The target is maleate cis-trans isomerase from a Deltaproteobacteria bacterium.

Target sequence: MKLIGLISPNLSEDTLVDVYKILPEGIRIEGRALQVGTYTDSEFHRVEQSFADIVRDLARHPLDFLMVTGELFLSYKGPGSDRQVLELVKRMTPVPASTVLTAVVNGLRALGTRRVVMASPFPEDQDARLMRFLAHEGIEVVAHRCLGYENSTVIWTLPPETAYELASPLLREHPEVDGLYMPCNKWRTLSVIDRIEREFGKPVVTNTQAWVWEALRGMGMAKPILGYGRLLSSLKGMD

Starting nanobody (VHH), numbered sequentially along the chain: QVQLQESGGGLVQAGGSLRLSCAASGNTDSIKHMGWYRQAPGKEREFVAAINSGGGTRYADSVKGRFTISRDNAKNTVYLQMNSLKPEDTAVYYCASSPSNYWGQGTQVTVSS

Co-folded model of the target and the binder:
């Protein structure tokens, strides 16, 4: 039995059900929510004040890995702020840890993708920050489309077809890009990854896909997972 | 209810070696990870190395190739072999365990030029 500690801006049973569709048998989630309301700097600052206490509480459990999600929270103070969050976790516990931003960048690089289109549920200003973060990491967002949701309450209720319909025009309009990135753990993108990859011949990276990929590699449990895109099918048990 | 006791610190010349030990007592069957940290005066405590119950190891970039963490399960003890020591390695070295974030009292390592 392996236990992943998961810190996320918000958690729901529906989100965890989707995660468990990907996870190998014998892996469980111990989750904690930061409880982010509206996507604003004041909200990110508020949850930052309680972050260390959440890590301390979660680390009381026998974790095999600790994953921090919430790309908007992780990047709101600019490039490098995500690494400051990760360094805090590393100072507090010897549990192996990563962030979803590290996982996304590692995943995009592992698939040879440097120029992407981005489809997101976020407001324009949040997409702009995320694109600045990715540019700092050597990942160019050539074009993007966003839905403008200021919190996650509605995002998790969107059908997966919404993600497909937002992403497809970007890929058609920009045949030169290496792939597609779709952020947000609350956005139900998982079931459309294979369809998009098959239709457009390009890799798709999503937050949920990437952080699971990163955690499995970090725990030495890297075996191919089929049905959820090239990133997860590329896992190898050679580590 | 885990207690951690470090030992093996001291004064050593640059280029020398030391071996630190961290003995765990109490409810040691619950321990999943053990690690070494260090804190130099005026700096934040930083991660050095960790070992999990299955023997997997991790190292900070600054010590890779010079330090080796190991474990003796029969003695509930982890070791940090520190080779090719530099003045920059001078710090108080702490042992830590997970779950529940237990910490030792620390042992001083001083590397003279």

Every structure and every effect on binding described here came from computational prediction, and none was measured.

## Mutant 1: K32->R

K32->R, in the nanobody's CDR1, gave a large predicted loss. The original lysine had rested against the target's P62, hydrogen bonded to its backbone and formed a salt bridge with the target's D64. With arginine, the complex could no longer be modelled with confidence. The positive charge was preserved, so the site probably also depended on shape, and the broad, flat guanidinium group may not have fitted where lysine's compact amine did. The starting sequence remained the working design.

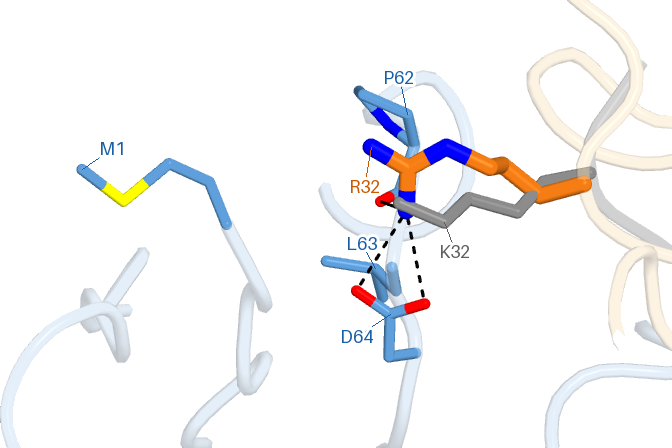
K32->R near target residues M1, P62, L63 and D64, with the old side chain in gray, the new one in orange and the target's residues in blue. Only one of the repeated predictions is pictured each time, with dashes for its possible hydrogen bonds; a bond that most other predictions lack is treated as absent in the text.

## Mutant 2: A50->W

A large predicted loss followed A50->W in CDR2. The alanine had only grazed the target's P94, and the tryptophan mutant had no reliable binding arrangement. A light contact can look like room to grow, but the space beside that proline was probably far too small for an indole ring. Alanine stayed.

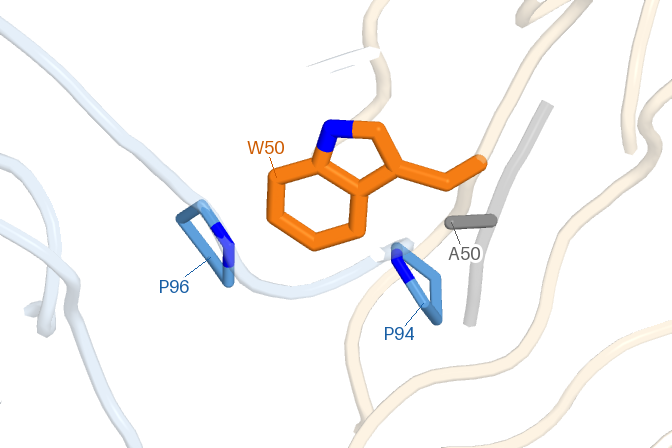
A50->W beside target residues P94 and P96.

## Mutant 3: R58->V

The CDR2 mutation R58->V also came out as a large predicted loss. Arginine had hydrogen bonded to the backbone of the target's P94 while lying against P96, and without it the nanobody's placement became uncertain. Valine is short and has no side-chain donor, so it could not have replaced the hydrogen bond and may have fallen short of the proline as well. The mutation was dropped.

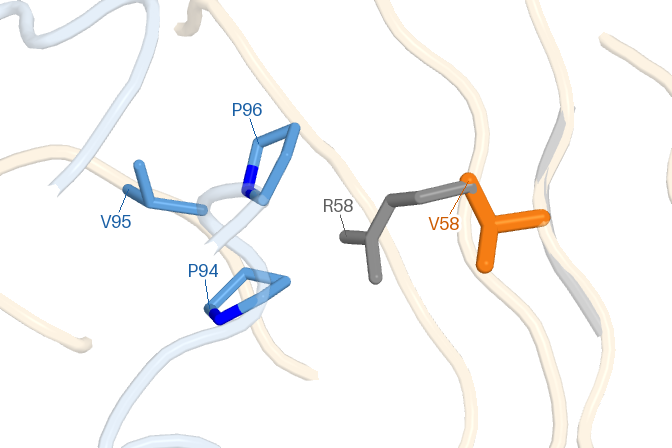
R58->V with target residues P94, V95 and P96, the mutant laid onto the earlier design's pose.

## Mutant 4: P99->G

P99->G, in CDR3, produced a predicted loss. The proline had sat against the target's H61 and P62, whereas glycine only brushed the target's A59 and R60. Elsewhere, the nanobody's K32 gained a close contact with D64, but its H33 lost a hydrogen bond to the backbone of L63 and its S98 came away from P94. Proline offers both a nonpolar ring and a constrained backbone, and giving these up seems to have loosened the neighboring contacts too. The working design kept P99.

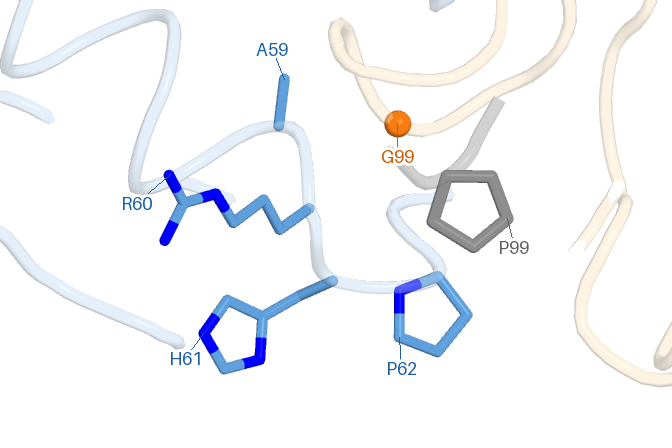
P99->G alongside target residues A59, R60, H61 and P62.

## Mutant 5: R58->S

With R58->S, the result was a large predicted loss. No dependable complex emerged to replace the one in which arginine engaged the target's P94 backbone and P96 ring. Serine can donate a hydrogen bond, unlike valine, but it probably could not reach far enough to do so here. It was not carried forward.

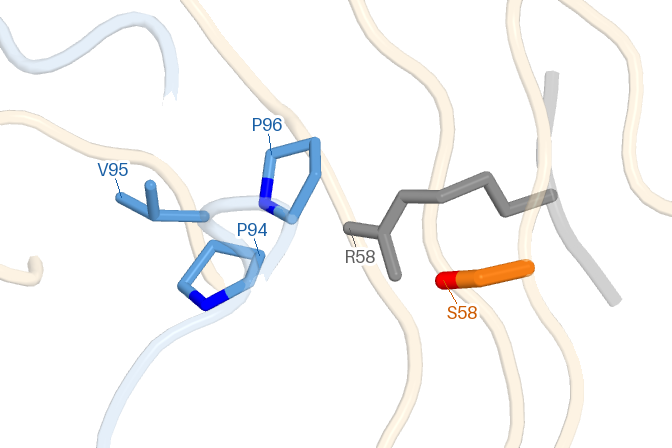
R58->S with target residues P94, V95 and P96.

## Mutant 6: R58->F

R58->F led to a large predicted loss too, and the docking was again unreliable. Aromatic rings often stack well on proline, so phenylalanine might have suited the target's P96, but it had no donor to offer the backbone of P94. Taken together, the three substitutions suggested that position 58 needed arginine's combination of length and hydrogen bonding. R58 was retained.

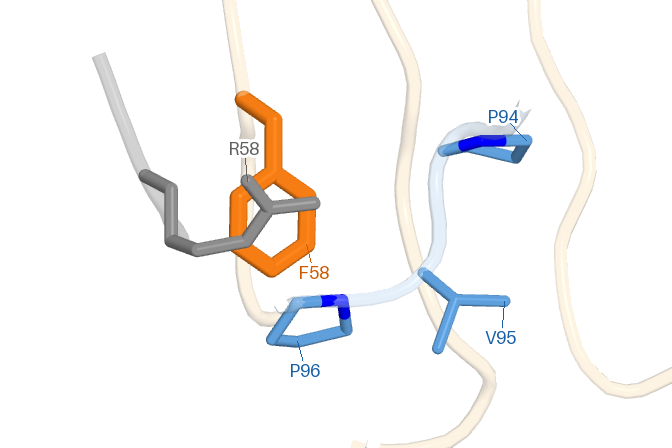
R58->F with target residues P94, V95 and P96.

## Mutant 7: N52->S

N52->S, in CDR2, brought a predicted gain. Asparagine had made no consistent contact with the target, while serine lightly touched the target's P96. The nanobody's H33 also picked up a contact with the target's D64. The serine's own contribution looked small, so the benefit may have come from a shorter side chain letting nearby residues settle more closely. This mutant became the working design.

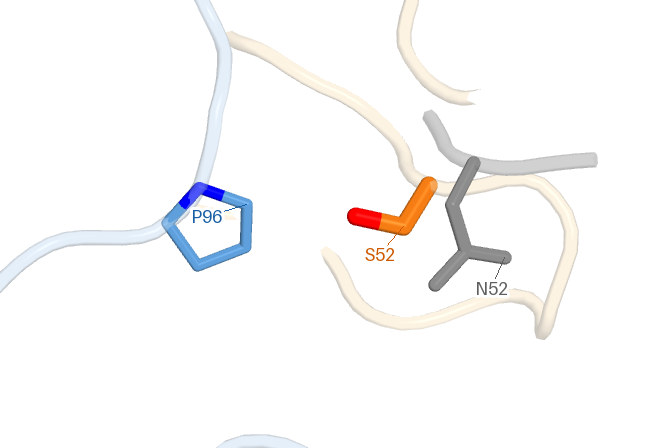
N52->S near target residue P96.

## Mutant 8: K32->H

On the new background, K32->H caused a large predicted loss. Lysine had been lying against the target's P62 and pairing with D64, and the histidine mutant could not be placed with any certainty. Histidine is shorter, stiffer and mostly uncharged at neutral pH, which makes it a poor partner for that aspartate. Alongside the arginine result, this pointed to a need for a slender, flexible side chain with a charged tip. Lysine was kept.

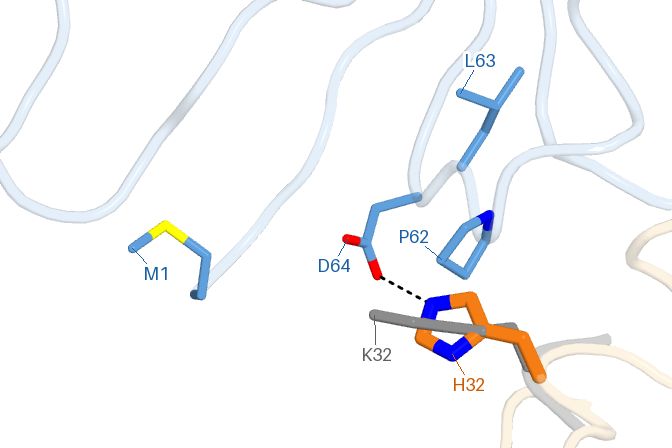
K32->H near target residues M1, P62, L63 and D64.

## Mutant 9: G35->L

The outcome of G35->L, at the end of CDR1, was a large predicted loss. Glycine had been in faint contact with the target's P94, and leucine left the binding geometry unresolved. As at position 50, the small residue was probably useful for the room it left, allowing the proline to approach the nanobody's surface. The working design was unchanged.

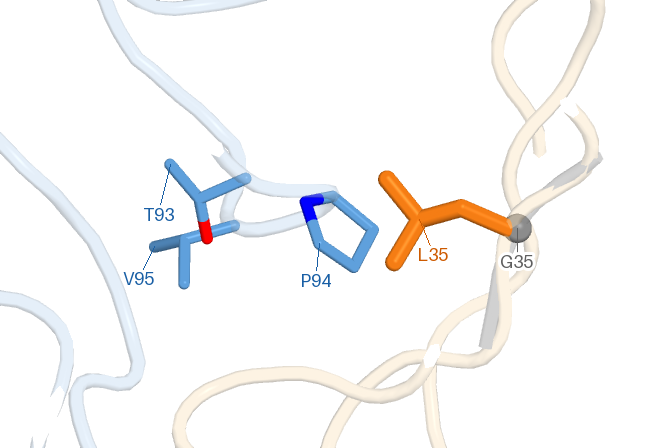
G35->L with target residues T93, P94 and V95, the mutant laid onto the earlier design's pose.

## Mutant 10: S98->A

A predicted gain came from S98->A in CDR3. Both serine and alanine sat against the target's P94, so the contacts alone did not explain the difference. One plausible reading is that a methyl group suited the nonpolar proline ring better than a hydroxyl, which is costly to bury without a hydrogen bond partner. A98 joined S52 in the working design.

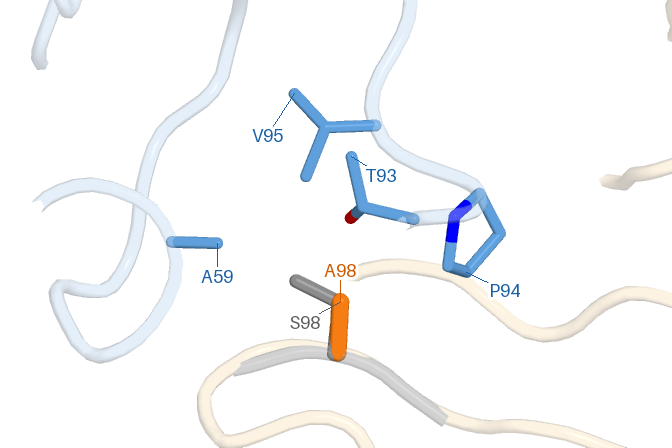
S98->A among target residues A59, T93, P94 and V95.

## Mutant 11: K32->Q and H33->R

Made together in CDR1, K32->Q and H33->R gave a large predicted loss. Lysine had supplied the contact with the target's P62 and the salt bridge to D64. Histidine had hydrogen bonded to the backbone of the target's L63 and touched D64, P94, V95 and P96, bridging two target loops. The double mutant yielded no trustworthy model of the complex. Moving the positive charge along by one residue apparently did not preserve this arrangement, although the loss could not be assigned to either mutation alone. Neither was adopted.

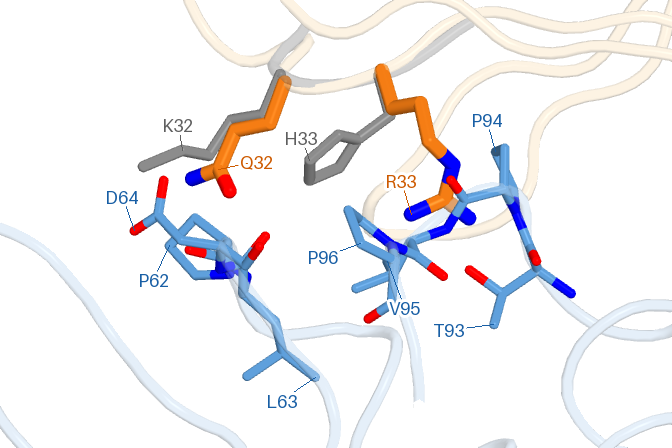
K32->Q and H33->R with target residues P62, L63, D64, P94, V95 and P96, the mutant laid onto the earlier design's pose.

## Mutant 12: D29->R and S100->G

Pairing D29->R in CDR1 with S100->G in CDR3 resulted in a predicted gain. Position 29 had no lasting contact with the target as either aspartate or arginine. At position 100, glycine kept the backbone-to-backbone hydrogen bond that serine had made with the target's A59, an interaction that needs no side chain.

The contacts therefore gave no clear reason for the gain. Glycine may have eased the loop's conformation, or the charge reversal may have acted at a distance, but neither mutation was tested alone. Both entered the working design.

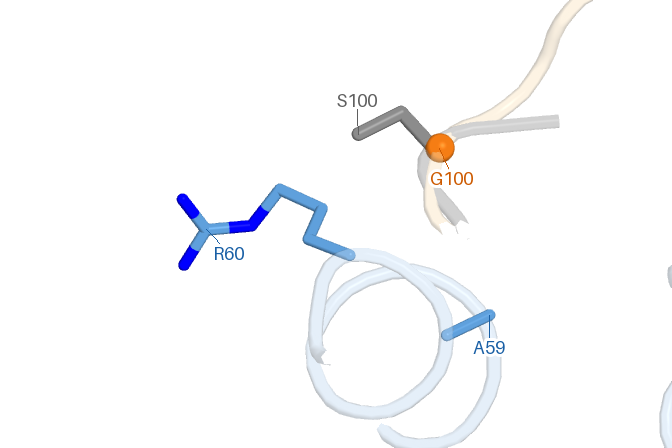
S100->G beside target residues A59 and R60.

## Mutant 13: G100->R

G100->R registered as a predicted loss. Arginine kept the backbone hydrogen bond to the target's A59 and added a contact with the target's R60. The nanobody's N101 also gained hydrogen bonds to the target's M92 backbone and to T93, which it now lay against. These additions did not account for the result, though placing one positive side chain against another may have cost more than they returned. A design with more contacts is not necessarily predicted to bind better. G100 stayed.

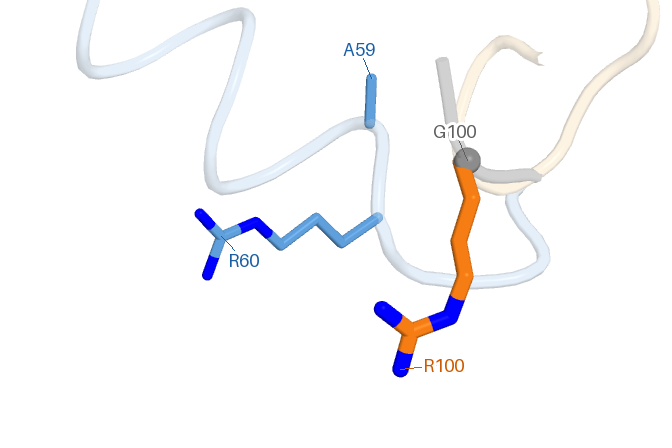
G100->R beside target residues A59 and R60.

## Mutant 14: P99->E

For P99->E, the predicted loss was large. Glutamate still touched the target's P62 but gave up proline's contact with H61. The nanobody's K32 gained a close contact with D64, while its G100 lost the backbone hydrogen bond to A59. As with glycine at this position, removing the proline disturbed contacts beyond its own, which suggested that it held CDR3 in a useful shape. Setting a charge against the nonpolar P62 may have added to the cost. Proline was retained.

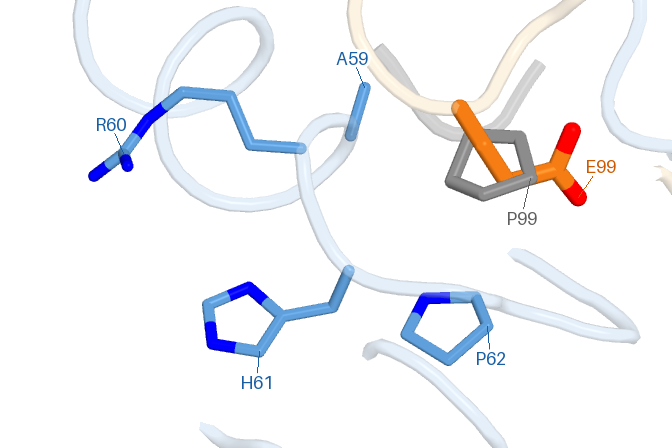
P99->E alongside target residues A59, R60, H61 and P62.

## Mutant 15: H33->T

H33->T showed a large predicted loss. Of histidine's contacts, threonine kept only the one with the target's P94. The hydrogen bond to the L63 backbone disappeared, along with the contacts to D64, V95 and P96. Threonine was probably too short to span the two target loops as the imidazole ring had. The mutation was discarded.

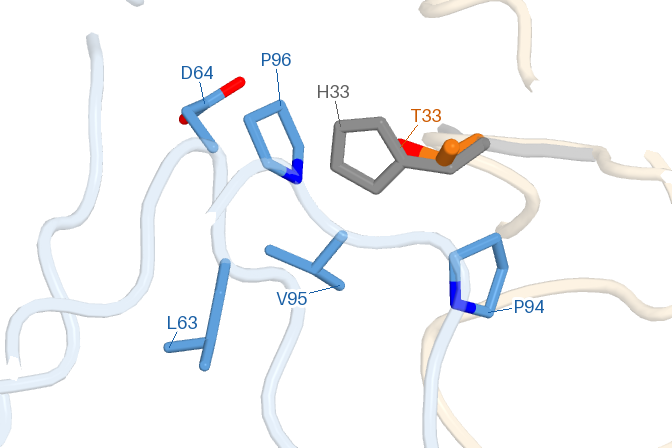
H33->T among target residues L63, D64, P94, V95 and P96.

## The resulting design

The best design overall was mutant 12, carrying D29->R, N52->S, S98->A and S100->G. It was a large predicted gain over the starting nanobody, and its interface was modelled with confidence.

Final sequence: QVQLQESGGGLVQAGGSLRLSCAASGNTRSIKHMGWYRQAPGKEREFVAAISSGGGTRYADSVKGRFTISRDNAKNTVYLQMNSLKPEDTAVYYCASAPGNYWGQGTQVTVSS

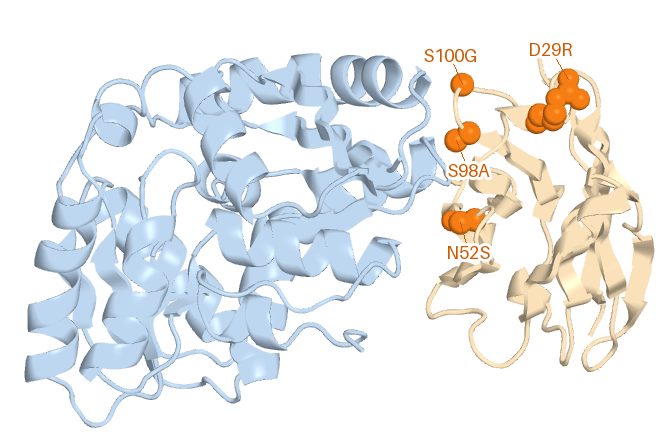
The whole final complex, with the target in pale blue, the nanobody in pale orange and the side chains that differ from the start as orange spheres.

## What this target wants from a binder

The modelled site centered on two proline-containing target loops, H61 to D64 and T93 to P96, where much of the hydrogen bonding involved backbone atoms. The predictions favored lysine at nanobody position 32 to pair with D64, histidine at 33 to span both loops, arginine at 58 to reach the P94 backbone and P96, and proline at 99 against H61 and P62. In the framework, the nanobody's Y37 hydrogen bonded to the backbone of the target's K90 and T93, and its E44 formed a salt bridge with R91, but neither was mutated.

Around that core, the predictions favored small nanobody side chains: G35, A50 and A98 next to the target's P94, and S52 near P96. G100, whose backbone bonded to the target's A59, was favored over arginine, although its advantage over serine could not be separated from D29->R. The changes to avoid, by these predictions, were adding bulk beside the target's P94, placing an arginine against its R60, and replacing the core residues, even with a side chain of the same charge.